Side-chain replacements in a minibinder for a bacterial response regulatory domain

The surface that this binder covers is a patch of helix, strand and loop on a bacterial response regulatory domain-containing protein, and it mixes hydrophobic and charged side chains. All structures and changes in binding described here are computed predictions, and none is a measurement.

Target sequence: MNVIDILIIEDNRHDEVMILDALREHNIQDKIHVLRDGKEALDYFFGPQGCLGKVGICYPRVVLLDLNLPKVGGIEVLKRLKSDERTRDIPVIIFTSSDEAKDRNESSLLGANSYIVKPLNANCFSRSVADIASYWLMMNRTPYREA

Starting binder: MSEEERRRRRKFEELFGPLFFAMLAKLYYAEDKGMKEGVKDLRKFREDMIDFWPSLDSFSDSDFKRLREFAKEFKKLVEEVEKEAQ

Predicted structure:
């Protein structure tokens, strides 16, 4: 049974390791994919061999998205995901060091599901990752099922 | 899920999510400050919100009423944490 499919879009290797460690520590090990820039993210979803080119739904259950990405920035990735009918229902959690009001406001207007500023304290960082994942795993186990 | 229920779910999530993450932010603040009572209270509140989700009745008016009660309770908790921080 594949309960979790978490896509992490993060270019910082230290943060990537901390995120993965937090998820493993809380037994979230099913299917985790890591992408390191916005171009990889767009290719993953919209490229020739991406999720949209496959039969059936192969989307991540949740996306953890850093705004500060090389090549294609996180705001552009968010915009693309939320503007396409095929991907706009995928929950996108902004997890970024940016605490600027502009980034928060634009992310909200574009449809980000949550905006979390990366905690500086390592223990807080780890717990925030686990709580974000648990929240969206909780949402995926909605008490209502379609008949 | 019906179209009406899907619409109610999106509306509910737009209220539930920000409240839940505001609670997490305050919990992390209380933990960082070493506030034992604040941490205990916020952890219980977190558990109550997590248990609330599977108890939902198709995002009914009753569910929204309970969500508003959570928001009011959270405001009181924040005030108590702020007093303890002093």
């Amino acid at each position: 049974m594949n309960v979790i499919d978490i896509l992490i879009i993060e270019d910082n290797r230290h943060d990537e390791v901390m995120i993965l460690d937090a998820l493993r520590e809380h037994n979230i090990q099913d299917k985790i994919h890591v992408l390191r820039d916005g171009k990889e993210a767009l290719d993953y979803f919209f490229g020739p061999q991406g999720c949209l080119g496959k039969v059936g739904i192969c989307y991540p259950r949740v996306v953890l998205l850093d705004l500060n990405l090389p090549k294609v920035g996180g705001i552009e990735v968010l915009k693309r995901l939320k503007s396409d009918e095929r991907t706009r229902d995928i929950p996108v959690i902004i997890f970024t060091s940016s605490d600027e009001a502009k980034d928060r406001n634009e992310s909200s207007l574009l449809g980000a599901n949550s905006y979390i500023v990366k905690p500086l304290n390592a223990n807080c960082f780890s717990r925030s990752v686990a709580d974000i994942a648990s929240y969206w795993l909780m949402m995926n186990r909605t008490p209502y099922r379609e008949a | 899920m019906s179209e009406e229920e899907r619409r109610r779910r999106r509306k509910f999530e737009e209220l539930f999510g920000p409240l839940f993450f505001a609670m997490l932010a305050k919990l992390y603040y209380a933990e960082d400050k070493g506030m034992k009572e604040g941490v205990k209270d916020l952890r219980k509140f977190r558990e109550d919100m997590i248990d609330f989700w599977p108890s939902l009745d198709s995002f009914s008016d009753s569910d929204f009423k309970r969500l508003r009660e959570f928001a009011k309770e959270f405001k009181k908790l924040v005030e108590e944490v702020e007093k303890e921080a002093q």

The binder has 86 residues and begins without a reliable modelled position on the target. Each mutant is compared with the parent sequence, meaning the best design so far. Residues numbered above 86 belong to the target, and all others named here to the binder.

1. Note on E13W with Y28E: predicted binding goes down. Binder helix 1 trades an acid for an aromatic ring at one site and does the reverse at another. Neither design docks reliably, so contacts cannot explain the decline. The parent sequence stays.

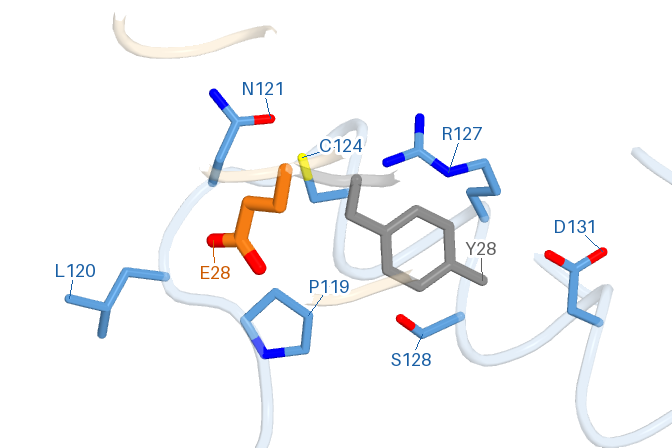
Y28E near target P119, C124, R127 and D131, with the old side chain gray, the new one orange and target residues blue. These views use one predicted model apiece and draw its polar contacts as dashes; some don't hold up in repeat predictions, and the text doesn't count them.

2. Predicted engagement of the target by the R46E, F59I mutant wanes. The replacements reverse a charge in helix 2 and remove a ring from a loop. The binder's placement remains uncertain, leaving the cause unknown, and both are dropped.

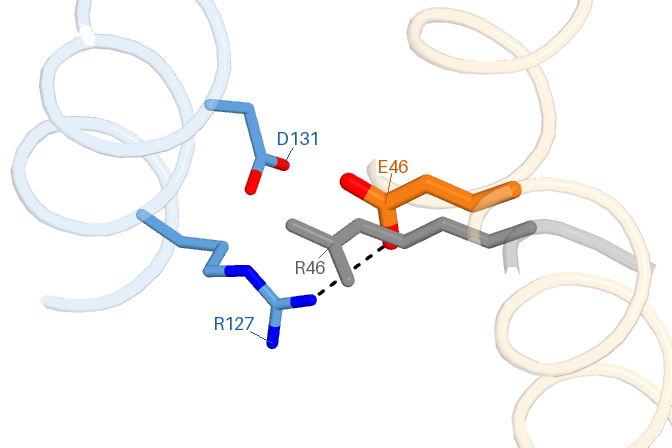
R46E with target R127 and D131.

3. R43E with R46K seems to help predicted binding. The binder now settles onto the target, with K46 in helix 2 lying against target D131 and forming a salt bridge. E43 has no consistent partner at this stage. Arginine is also positive, so charge at 46 cannot be the whole explanation. Both replacements are kept.

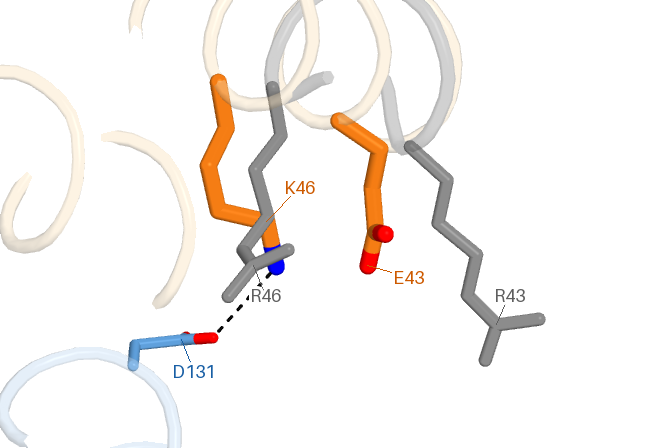
R46K and R43E with target D131.

4. A25N, placed in the parent sequence, shifts predicted binding favorably. The alanine in helix 1 made no lasting contact, whereas asparagine hydrogen-bonds to the backbone of target Y115 and V117 and rests against I116. Binder Y28 also reaches target P119. An amide can both donate and accept hydrogen bonds, which probably suits this exposed strand backbone. N25 is carried forward.

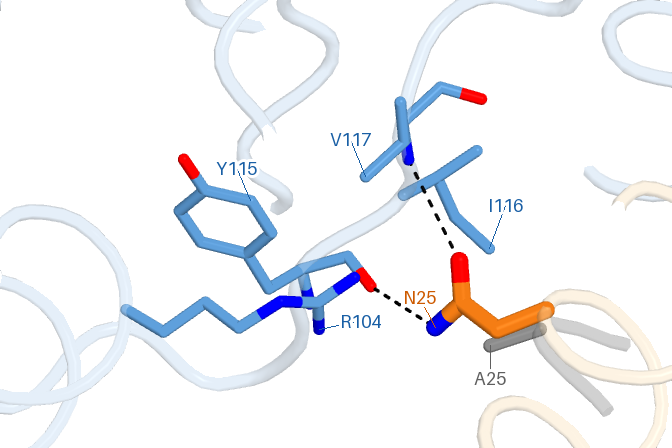
A25N beside target Y115, I116 and V117.

5. Of the parent sequence and the F20Y, A71G mutant, the better predicted binder is the mutant. Position 20 in helix 1 leans on target Y135 with either ring, and position 71 in helix 3 has no persistent contact. Elsewhere, binder F21 gains contact with target I132, and K46 is no longer close to the like charge of target R127. These shifts may explain the gain, but neither replacement can be singled out. Both are retained.

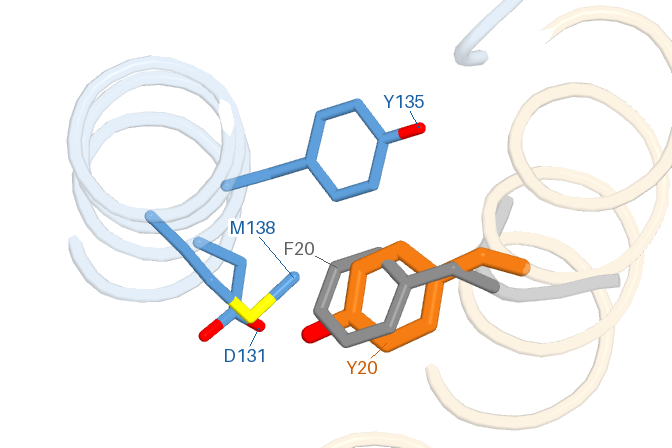
F20Y with target D131, Y135 and M138.

6. Note on G17N: predicted binding goes up. Glycine in helix 1 only grazed target Y135, while asparagine sits against it and adds a hydrogen bond, plausibly filling a gap with a suitable polar group. Binder E13 also gains a hydrogen bond to target N140 and I50 meets M139, although F21 loses I132. N17 joins the parent sequence.

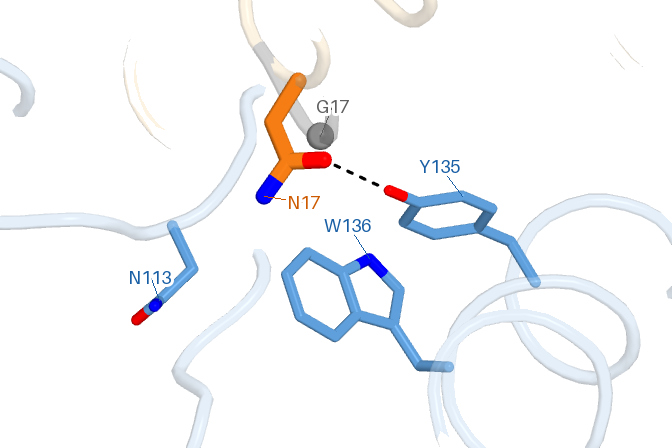
G17N with target N113, Y135 and W136.

7. Predicted engagement by the Y29K, D32T mutant intensifies. In helix 1, K29 forms a salt bridge with target D99, where tyrosine had no regular partner. T32 merely brushes N121 and C124, giving up the aspartate's packing against L120 and its hydrogen bonds to the L120 and N121 backbone. Binder W53 also loses a hydrogen bond to the M139 backbone. The new charge pair may outweigh these losses, and both replacements stay.

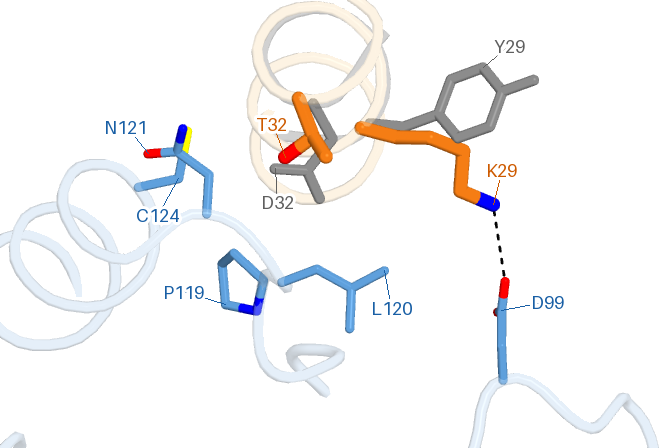
D32T and Y29K with target D99, L120, N121 and C124.

8. N25F with K29F seems to hurt predicted binding severely. The binder no longer docks reliably. Phenylalanine side chains can supply neither the hydrogen bonds of N25 to the target strand nor the salt bridge of K29 to D99, and either loss could be responsible. The mutant is discarded.

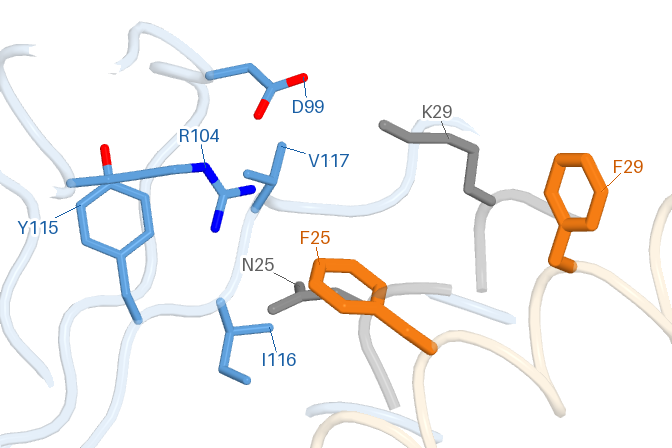
N25F and K29F with target D99, Y115, I116 and V117.

9. R9K with L56M leaves predicted binding about where it was. In helix 1, the arginine's hydrogen bond to the target N140 backbone gives way to a glancing touch, and loop position 56 loses its faint contact with target Y144. These contacts appear to matter little. The parent sequence is unchanged.

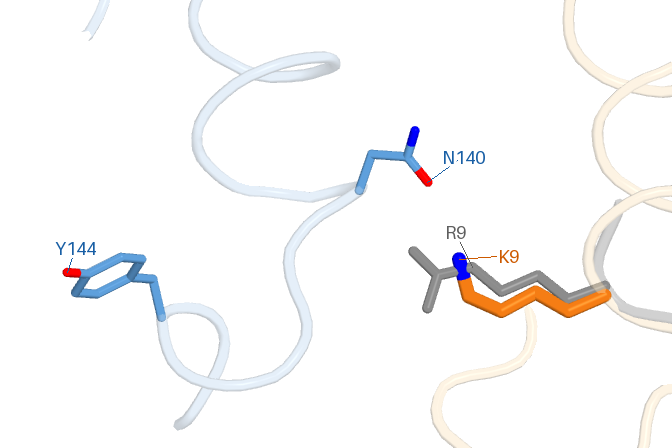
R9K with target N140 and Y144.

10. Between the parent sequence and the T32E, W53F mutant, the prediction favors the mutant. E32 restores hydrogen bonds to the backbone of target L120 and N121 and lies along the loop from P119 to N121. Like the earlier aspartate, it offers a carboxylate suited to backbone NH groups. In helix 2, the smaller F53 touches Y135 and N140 as well as the M139 that tryptophan reached. Either improvement in fit may contribute, and both replacements are adopted.

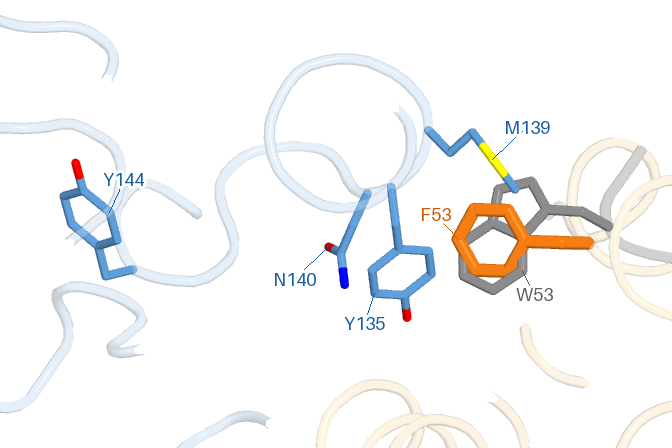
W53F with target Y135, M139 and N140.

11. Note on N25D with L27K: predicted binding falls sharply. Both helix 1 positions gain salt bridges, D25 with target R104 and K27 with D131, where leucine only skimmed R127. However, position 25 loses its backbone hydrogen bonds, binder residues 24, 25 and 28 all leave target I116, and R9 loses its bond to N140. The new charge pairs apparently cannot make up for the lost fit along the strand. Neither replacement is kept.

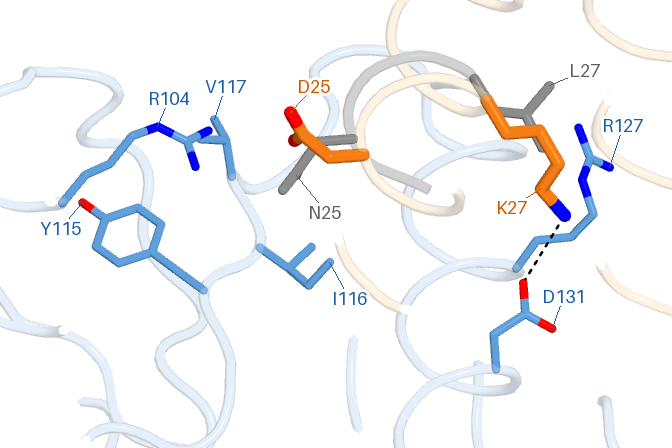
N25D and L27K with target R104, I116, V117, R127 and D131.

12. Predicted engagement by the F21Y mutant wanes greatly. The helix 1 ring still nestles among target S114, I116, Y135 and W136, and it even adds a hydrogen bond to W136. Yet binder Y28 loses I116 and F53 loses N140. The hydroxyl may be costly to bury in this largely hydrophobic site, or may nudge the binder out of position. Phenylalanine stays.

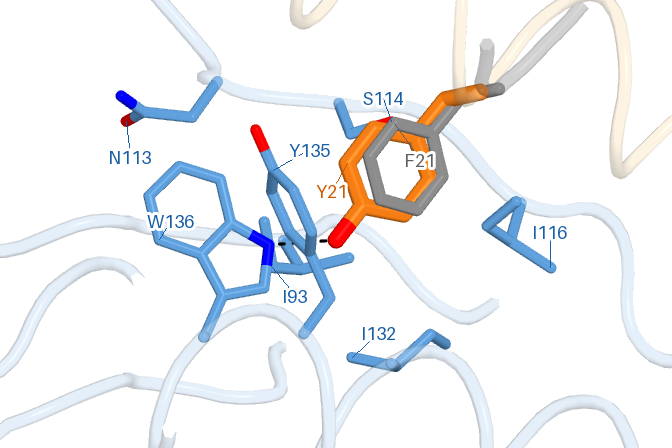
F21Y among target S114, I116, Y135 and W136.

13. K46H with F53A seems to hurt predicted binding. In helix 2, H46 hydrogen-bonds to target R127 in place of the lysine's salt bridge to D131. A53 scarcely reaches M139 and no longer meets Y135 or N140, and binder R9 loses its bond to N140. The lost charge pair and lost ring are both plausible causes. The parent sequence stands.

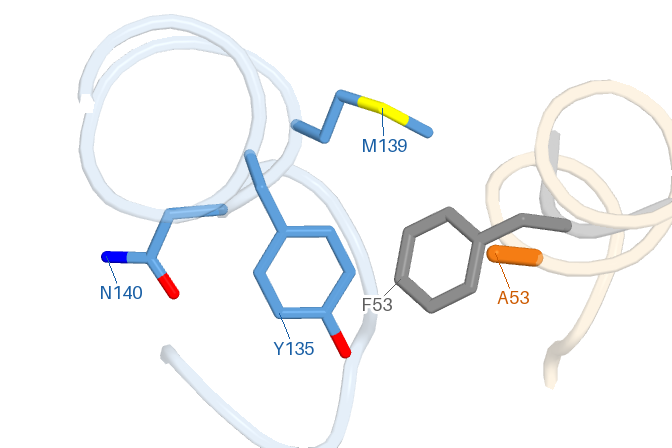
F53A with target Y135, M139 and N140.

14. L27V with E32H shifts predicted binding very unfavorably. Valine grazes target R127 much as leucine did, but H32 keeps only the contact with L120 and gives up the hydrogen bonds to the loop backbone. Binder F53 also leaves M139, and R9 loses its bond to N140. The contacts point toward position 32, though the pairing leaves this unproven. Both are rejected.

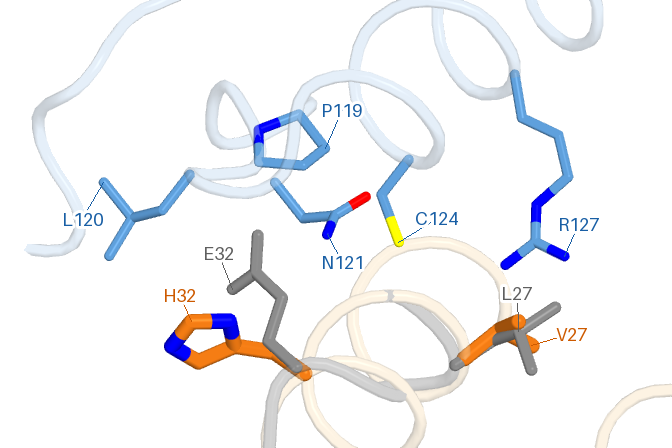
E32H and L27V with target P119, L120, N121 and R127.

15. Of the parent sequence and the N25W, E32N mutant, the better predicted binder is the parent sequence, by a wide margin. The mutant has no dependable placement on the target. A bulky ring replaces the amide at the strand while a shorter, neutral side chain replaces the acid at the loop, probably disturbing both sets of backbone hydrogen bonds. Neither is carried forward.

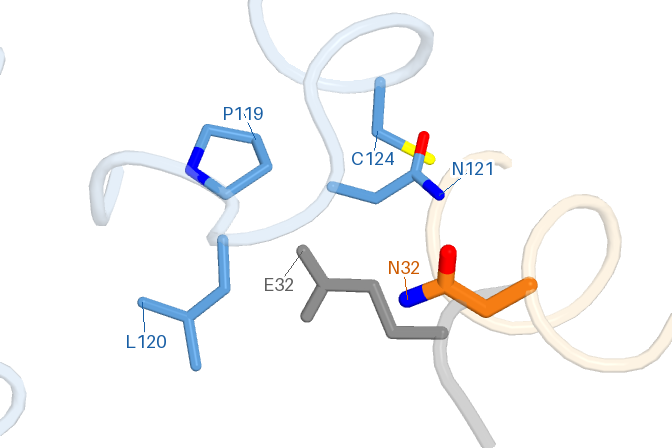
E32N with target P119, L120, N121 and C124.

16. Note on R6A with L27K: predicted binding goes down. Position 6 in helix 1 has no stable contact in either form, and position 27 trades a light touch on target R127 for one on D131. Binder Y28 loses contact with R127, E43 loses the salt bridge it has by now formed there, and R9 loses its bond to N140. Lysine may unsettle this charged patch, although R6A could also contribute. The parent sequence is retained.

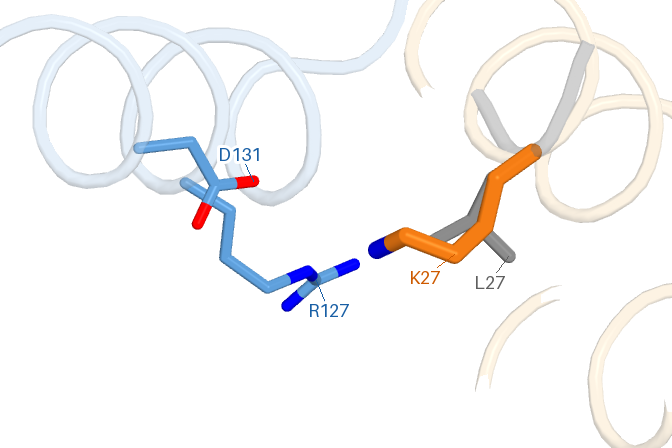
L27K with target R127 and D131.

The best design overall is mutant 10, which carries G17N, F20Y, A25N, Y29K, D32E, R43E, R46K, W53F and A71G. Its interface is modelled with confidence, and its predicted binding is far better than that of the start.

Final binder: MSEEERRRRRKFEELFNPLYFAMLNKLYKAEEKGMKEGVKDLEKFKEDMIDFFPSLDSFSDSDFKRLREFGKEFKKLVEEVEKEAQ

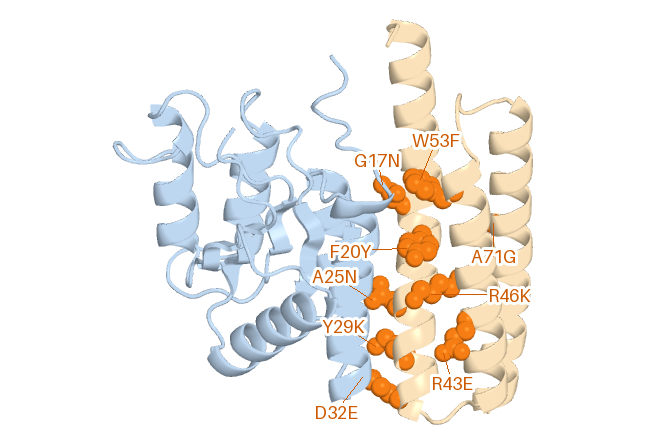
The final complex, with the target pale blue, the binder pale orange and side chains that differ from the start as orange spheres.

The predictions favor a binder whose first helix combines hydrophobic packing with well-placed hydrogen bonds. Single replacements give the clearest evidence, supporting asparagine at 25 for the backbone of target Y115 and V117, asparagine at 17 for Y135, and phenylalanine at 21 among I116, Y135 and W136. Binder F16 and Y20 add cover over Y135, while L24 and Y28 cover I116.

Paired replacements suggest lysine at 29 for target D99, glutamate at 32 for the L120 and N121 backbone, lysine at 46 for D131, and phenylalanine at 53, which shares M139 with I50. Binder E31 and E43 supply negative charge for target R127.

The predictions argue against tyrosine at 21 and, less directly, against rings or an acid at 25, lysine at 27, histidine or asparagine at 32, and removing the charge at 46 together with the ring at 53. On this surface, an added hydrogen bond or salt bridge is not expected to help if it costs the packing around I116.